# Editing a minibinder against a DUF2750 domain-containing protein

The starting design was a helical minibinder of 72 residues, set against a DUF2750 domain-containing protein from Paracoccaceae. Its fourth helix lay across strands, loops and helical residues of the target, with the first and third helices adding smaller contacts.

Target sequence: MKQDYVKNALQAAGFCGIDEDGGVIFARVAAQAPEFRVEAHEGGWRLVLPWNVRPPEEAMEDWNARMGVARMEIRQGEAALVMPWGGAEDLPRWAALAAEAEAHFIRWRRGRRPAEGM

Starting binder sequence: QIVLSEEDLKYFLKYVSKEDLEELIREAERAKSPEELFNIVMNFRERKGYPRSDSSIFYHMYTVFVEQLFNQ

Structure prediction before any mutation:
């Protein structure tokens, strides 16, 4: 799959900040959204949105049990949302899942507190 | 005014120098909107030559700064 195809699909879906560096394609879902990347993986492509937080394992397991195709993974000590590239038609779903993941995990950015009692 | 928790400070200093972080905070405190703040923080990374892989840590700093400055 060629990088031009991926960049064209991202542009057509209305994503912005589309750029290529070192064979990795970068984009943002919206003007003030965090940057995600599309990278080669196992003969295809995958979408990766890194988080500079480390949610508790339980919170990531709960997310992964519910969400299926977009998983929270630990990559080099940091959490990232990862989804296989299934084609341009998946991009609205990626945008929705990225927004939901941010809403779900924002609490661990506020001073990195351990899980507080509920 | 931006005041970082001890944990946030230690974490951010793993990626940016103390001098750069102090400079970024001074610039961020001048922002008049979340939009302006976002641009200040993300442009700072590029201007100072931090690699593209650091954009997530700069976004994290933005989320901390925007909360303190605009209480959203």
């Amino acid at each position: 799959m060629k990088q031009d195809y991926v960049k064209n699909a991202l542009q057509a879906a209305g994503f912005c900040g589309i750029d290529e560096d070192g064979g990795v394609i970068f984009a943002r879902v919206a003007a003030q959204a965090p940057e995600f990347r599309v990278e080669a993986h196992e003969g295809g492509w995958r979408l990766v949105l890194p988080w500079n937080v480390r949610p508790p394992e339980e919170a990531m397991e709960d997310w992964n049990a519910r969400m299926g195709v977009a998983r929270m993974e630990i990559r080099q000590g940091e959490a990232a949302l990862v989804m296989p590239w299934g084609g341009a038609e998946d991009l609205p779903r990626w945008a929705a899942l990225a927004a939901e993941a941010e809403a779900h995990f924002i609490r661990w950015r506020r001073g990195r507190r351990p899980a507080e009692g509920m | 005014q931006i005041v970082l928790s001890e944990e946030d400070l230690k974490y951010f200093l793993k990626y940016v120098s103390k001098e750069d972080l102090e400079e970024l905070i001074r610039e961020a405190e001048r922002a008049k909107s979340p939009e302006e703040l976002f641009n200040i923080v993300m442009n700072f990374r590029e201007r100072k030559g931090y690699p593209r892989s650091d954009s997530s840590i700069f976004y994290h700093m933005y989320t901390v700064f925007v909360e303190q400055l605009f209480n959203q």

On the binder's fourth helix, Arg52 formed salt bridges with target Asp19 and Glu35, while Ser56, Ile57 and His60 gathered around target Asn52. Farther along, binder Tyr59 hydrogen-bonded to target Glu102, and binder Glu67 paired with target Arg110. From the first helix, Tyr11 and Tyr15 reached target Glu78, and from the third, the binder's own Glu35 and Phe38 rested against target Gln32.

All structures and changes in binding described here were computed, not measured. Each trial edited the best design so far, called the parent.

## Trial 1: Phe38His

With Phe38His in place, the binder was predicted to engage the target less well than the parent did. The phenyl ring on the third helix had leaned on target Gln32, and the variant could not be placed reliably. A smaller, more polar ring may cover that loop poorly.

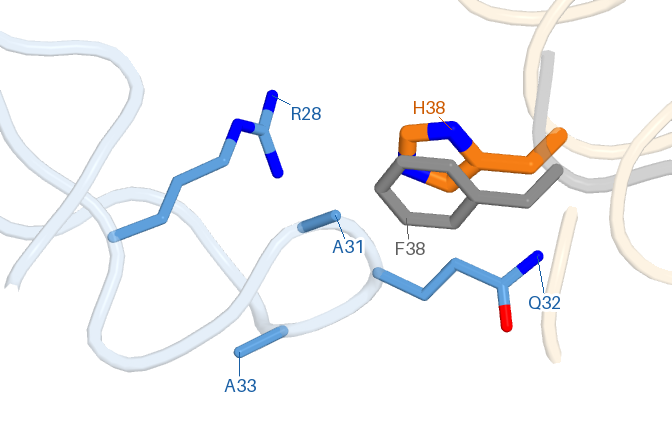
Phe38His near target Arg28, Ala31, Gln32 and Ala33, with the old side chain in gray, the new one in orange and target residues in blue. Dashes in these pictures mark polar contacts in a single prediction; only those that persist from model to model count as bonds in the text.

## Trial 2: Tyr11Phe

Checked in silico, Tyr11Phe looked like a wash. Removing the hydroxyl cost the hydrogen bonds to target Glu78 and the backbone of target Asn52, but the ring stayed against Asn52, and binder Phe38 picked up target Arg28. The hydroxyl apparently added little on balance, and the parent was retained.

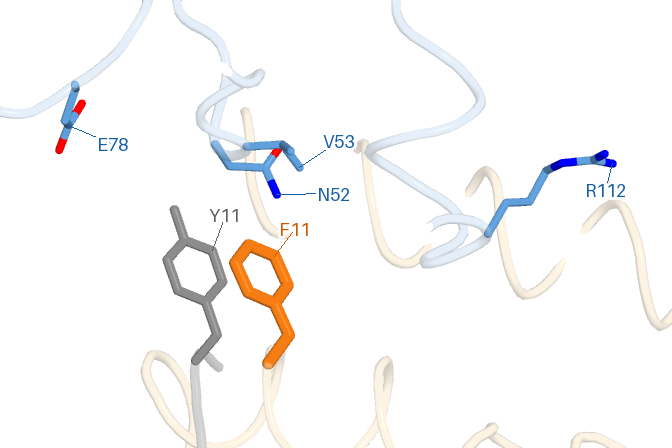
Tyr11Phe beside target Asn52, Val53 and Glu78.

## Trial 3: Arg52Phe and Ser56Lys

Introduced together, Arg52Phe and Ser56Lys impaired predicted binding. Binder Arg52 had lain on target Phe26 while pairing with the neighbouring carboxylates, and binder Ser56 had sat against target Pro50, hydrogen-bonded to target Asn52. No dependable pose emerged. Lost charge at the first site or crowding at the second could be responsible.

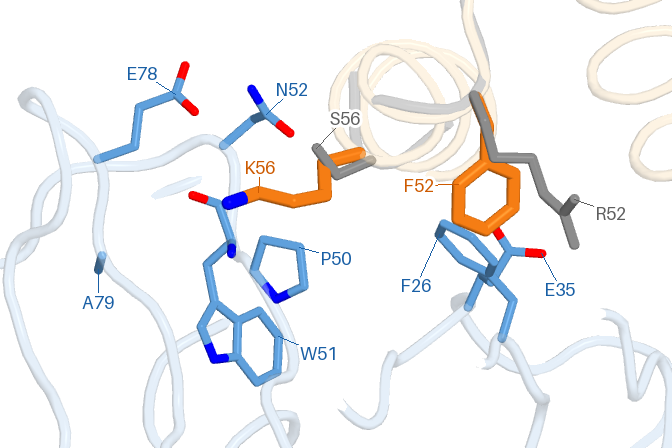
Arg52Phe and Ser56Lys laid onto the parent's pose, with target Phe26, Glu35, Pro50 and Asn52.

## Trial 4: Phe38His and Val64Glu

Against the parent, the variant with Phe38His and Val64Glu lost on predicted affinity, and its placement was uncertain. Binder Phe38 had touched target Gln32, whereas Val64, on the fourth helix, had no lasting target contact. The histidine had already been unfavorable alone, so I can say only that the glutamate did not rescue it.

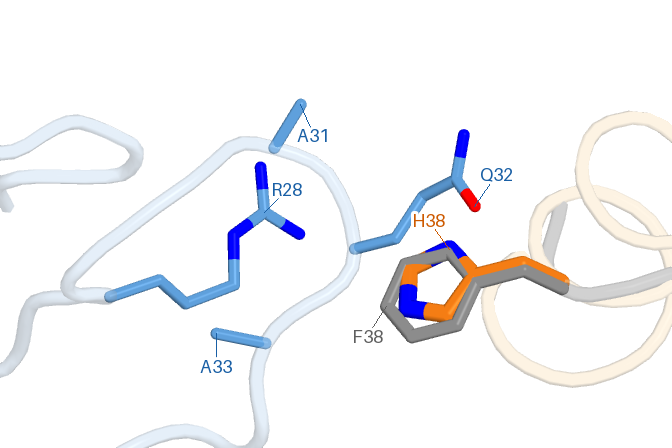
Phe38His laid onto the parent's pose, near target Arg28 and Gln32.

## Trial 5: Arg52Leu and Ser56Asn

Arg52Leu with Ser56Asn made modelled binding weaker, and the complex had no well-defined arrangement. Leucine cannot replace the arginine's salt bridges to target Asp19 and Glu35. Asparagine can still hydrogen-bond, but may need more room than serine did beside target Pro50 and Asn52. Their effects could not be separated.

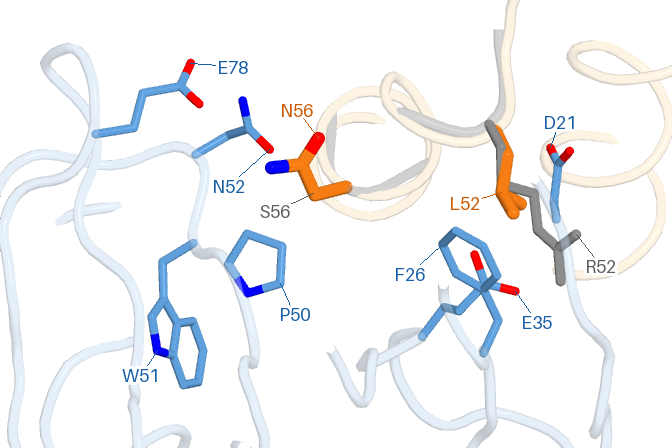
Arg52Leu and Ser56Asn superimposed on the parent's pose, with target Phe26, Glu35, Pro50 and Asn52.

## Trial 6: Tyr59Ile

With Tyr59Ile in place, computed binding fell below the parent's. The tyrosine had contacted target Pro34, Glu102 and Arg109, with a hydrogen bond to Glu102. The variant gave no trustworthy pose, but a branched aliphatic chain plausibly suits this site less well than a flat ring with a polar group.

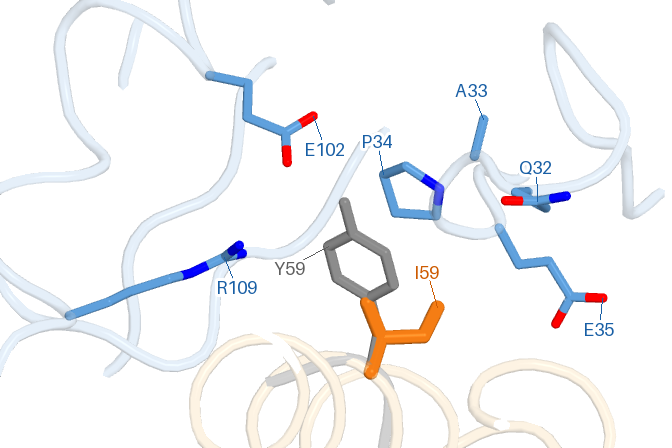
Tyr59Ile laid onto the parent's pose, among target Pro34, Glu102 and Arg109.

## Trial 7: Arg52Tyr and Ile57Leu

When introduced into this binder, Arg52Tyr and Ile57Leu reduced expected binding and left the pose unresolved. Tyrosine offers no positive charge to target Asp19 and Glu35, and leucine reshapes the side chain that had rested on target Asn52. I suspect the missing charge, though this pair did not isolate it.

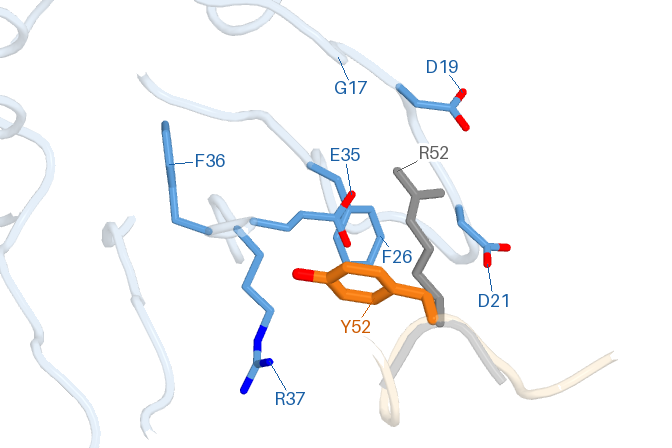
Arg52Tyr superimposed on the parent's pose, near target Asp19, Phe26 and Glu35.

## Trial 8: Tyr59His

In silico, Tyr59His looked like an upgrade. Histidine gave up the tyrosine's contacts with target Glu102 and Arg109, kept Pro34, and added contact with Ala33 and a hydrogen bond to the Gln32 backbone. The compact polar ring seems to fit this target loop well. Meanwhile binder Phe38 gained target Arg28, and binder Glu35 eased away from Gln32. This variant became the parent.

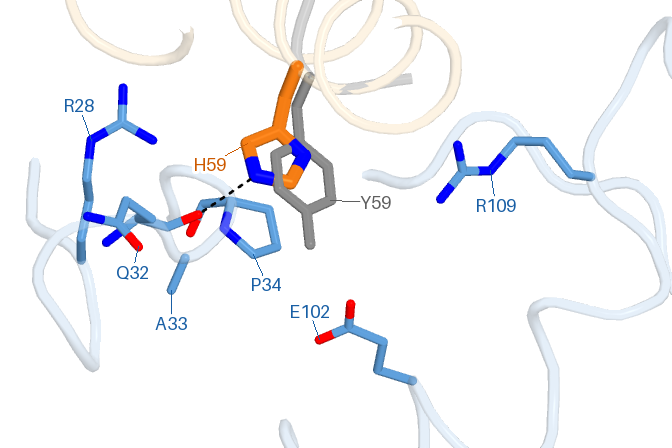
Tyr59His with target Gln32, Ala33, Pro34, Glu102 and Arg109.

## Trial 9: Tyr11Asp and His60Phe

Against the new parent, the variant with Tyr11Asp and His60Phe won on predicted affinity. In that parent, Tyr11 had hydrogen-bonded to target Asn52 and touched target Arg110; the aspartate instead met target Val53 and formed a salt bridge with target Arg109. Binder Phe60 kept the histidine's contact with Arg109 but traded Asn52 for Val53, a natural partner for a nonpolar ring.

The pose shifted too, with binder Asp8 now pairing with target Arg109, and binder Tyr15 lying against target Asn52 and bonding to its backbone. The gain may have come from either edit or from this reseating, and both edits were carried forward.

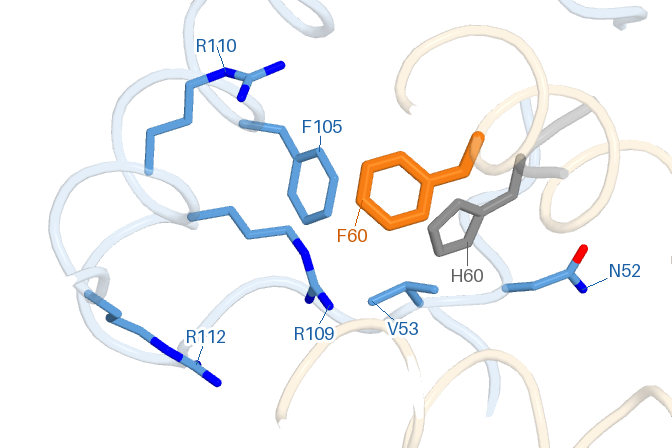
His60Phe near target Asn52, Val53, Phe105 and Arg109.

## Trial 10: Ile57Lys

Ile57Lys made predicted binding far weaker. The isoleucine had held target Asn52 through packing and a backbone hydrogen bond. Lysine formed a salt bridge with target Glu78 instead, and although binder Phe60 now touched Asn52, binder Tyr15 and Ser53 let go of it. The new ion pair apparently could not pay for disturbing that network.

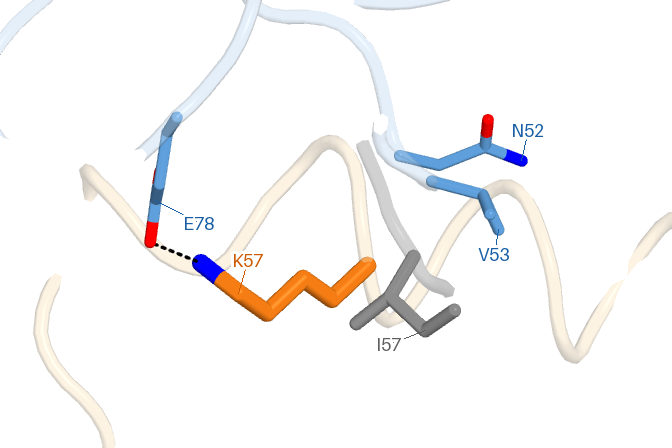
Ile57Lys with target Asn52, Val53 and Glu78.

## Trial 11: Glu35Thr

With Glu35Thr in the binder's third helix, the target was modelled as less well engaged than by the parent. The glutamate had only grazed target Gln32, whereas threonine hydrogen-bonded to it, so the contacts do not explain the loss. Threonine's lower helix propensity is one possibility.

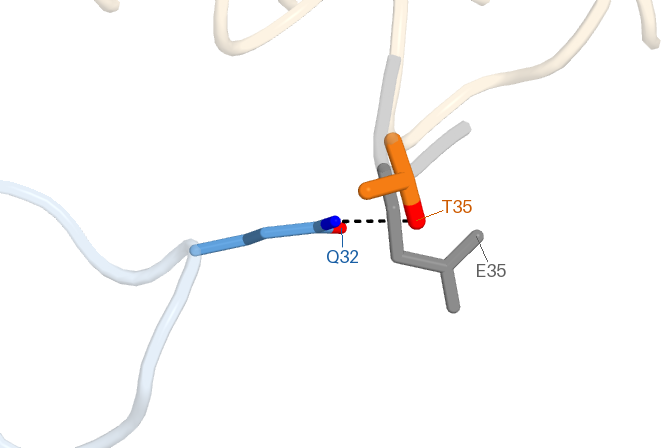
Binder Glu35Thr beside target Gln32.

## Trial 12: Asp11Glu

Checked computationally, Asp11Glu looked like a severe downgrade. Glutamate still touched target Val53 but, despite the unchanged charge, lost the salt bridge to target Arg109. Hydrogen bonds also disappeared between binder Ser56 and target Pro50, and between the backbone of binder Ser56 and Ile57 and target Asn52. The extra methylene may have disturbed how the fourth helix sat.

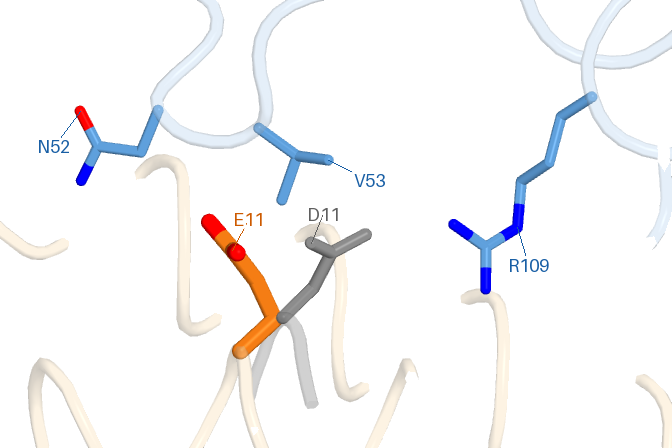
Asp11Glu near target Asn52, Val53 and Arg109.

## Trial 13: Asp11Gly

Introduced into the same parent, Asp11Gly impaired computed binding. Without a side chain, the position lost target Val53 and Arg109. Binder Asp8 also lost Arg109, and the backbone of binder Ser53 and Ser56 released target Asn52, although binder Tyr15 found target Glu78. This suggests that the aspartate helped hold other contacts in register.

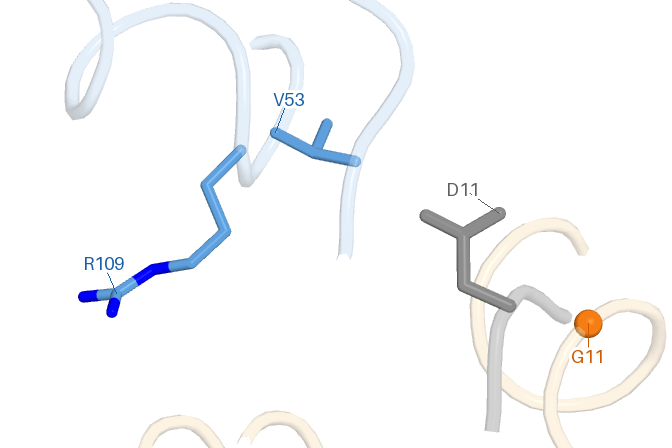
Asp11Gly with target Val53 and Arg109.

## Trial 14: Glu7Leu

Against the parent, the Glu7Leu variant came out ahead on predicted affinity. This first-helix glutamate had merely brushed target Arg109, whereas leucine settled against it. Arginine offers a hydrocarbon stem as well as a charge, and with binder Asp8 and Asp11 already supplying acids, nonpolar cover was probably more useful. The edit was kept.

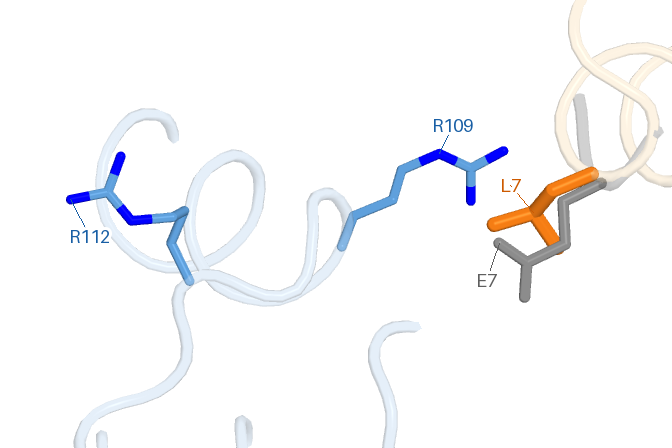
Glu7Leu near target Arg109 and Arg112.

## Trial 15: Arg52Asn

Arg52Asn made modelled binding much weaker, and no reliable pose remained. Asparagine is neutral and probably too short to reproduce the arginine's reach across target Phe26 to Asp19 and Glu35. Here the arginine was replaced alone, which supports the idea that its loss also hurt the earlier paired edits.

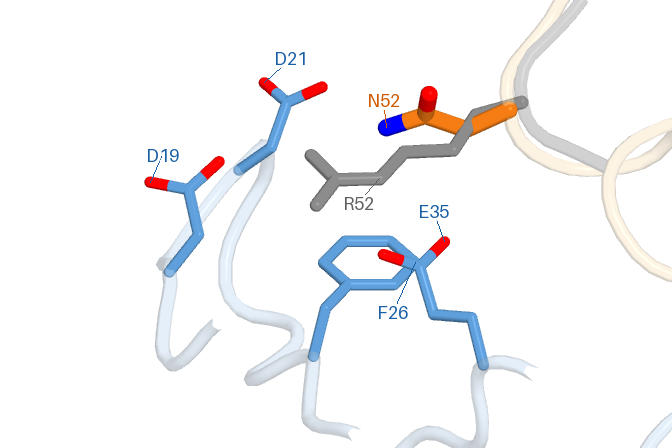
Arg52Asn laid onto the parent's pose, with target Asp19, Asp21, Phe26 and Glu35.

## Trial 16: Phe12Met

With Phe12Met in place, the binder was predicted to engage the target better than the parent did. Neither side chain at this first-helix position touched the target consistently, and binder Ser53 lost its backbone hydrogen bond to target Asn52. The contacts leave the gain unexplained, though packing within the binder may have changed. The methionine was carried forward.

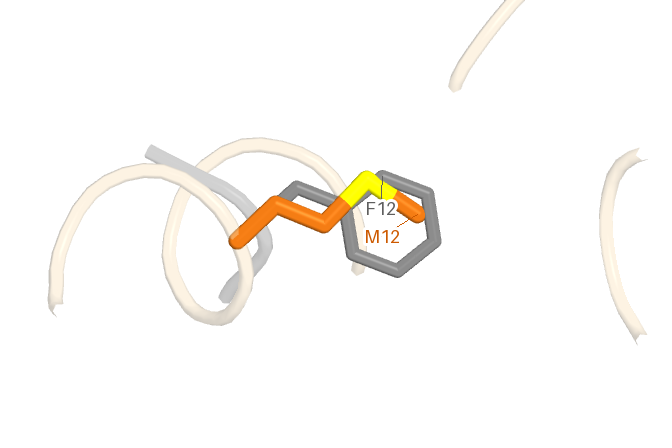
Phe12Met, with no target residue near enough to be drawn.

## Trial 17: Lys18Glu

In silico, Lys18Glu looked about even with the parent. Neither residue at this second-helix position made a persistent target contact, which probably explains why reversing the charge mattered so little. The parent kept its lysine.

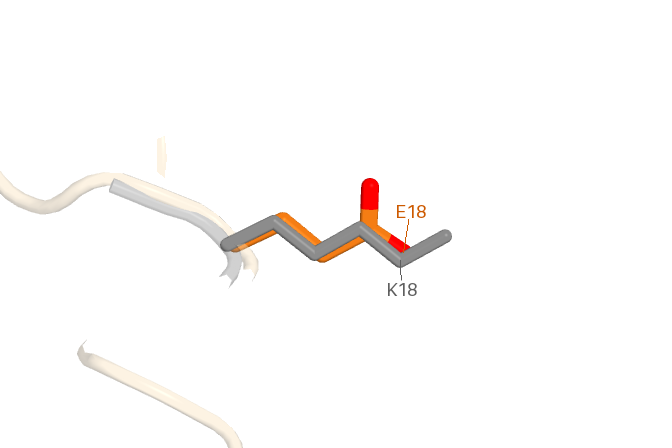
Lys18Glu, with no target residue within drawing distance.

## Trial 18: Asp11Leu

When introduced into this binder, Asp11Leu sharply impaired predicted binding. Leucine kept the contact with target Val53 but could not pair with target Arg109, and binder Leu7 lost that arginine too. Nonpolar contact alone was apparently no substitute for a well-placed carboxylate.

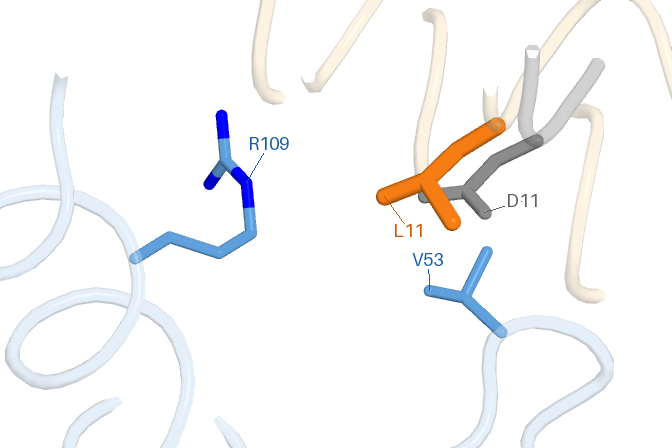
Asp11Leu beside target Val53 and Arg109.

## The design with Glu7Leu, Tyr11Asp, Phe12Met, Tyr59His and His60Phe

The best design overall came from trial 16. It was predicted to bind far better than the start, with a confidently modelled interface.

Final binder sequence: QIVLSELDLKDMLKYVSKEDLEELIREAERAKSPEELFNIVMNFRERKGYPRSDSSIFHFMYTVFVEQLFNQ

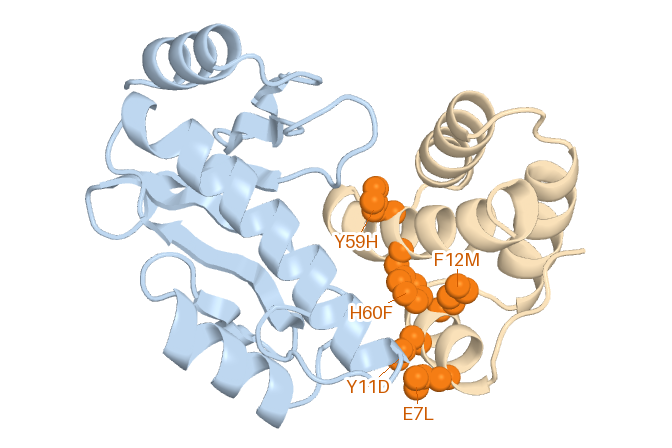
The whole final complex, with the target in pale blue, the binder in pale orange and side chains that differ from the start as orange spheres.

## What this target wants from a binder

The predictions favored an interface built on the binder's fourth helix. They preferred arginine at binder position 52, facing target Asp19, Phe26 and Glu35, and a small polar ring, histidine, at position 59 against the target loop from Gln32 to Pro34. Target Asn52 was held by the binder's small Ser56, nonpolar Ile57 and Tyr15. Binder Phe38 and Tyr62 met target Gln32, and binder Glu67 paired with target Arg110, though Tyr15, Tyr62 and Glu67 were never varied.

Around target Val53 and Arg109, the predictions favored short acids at binder positions 8 and 11, with nonpolar cover from Leu7 and Phe60, the last tested only alongside Asp11. They also preferred methionine at binder position 12, for no evident interface reason.

They disfavored replacing binder Arg52, lengthening or neutralizing Asp11, and placing lysine at 57, isoleucine at 59, histidine at 38 or threonine at 35. A new hydrogen bond or salt bridge did not ensure stronger predicted binding, particularly when it came at the expense of the contacts around target Asn52.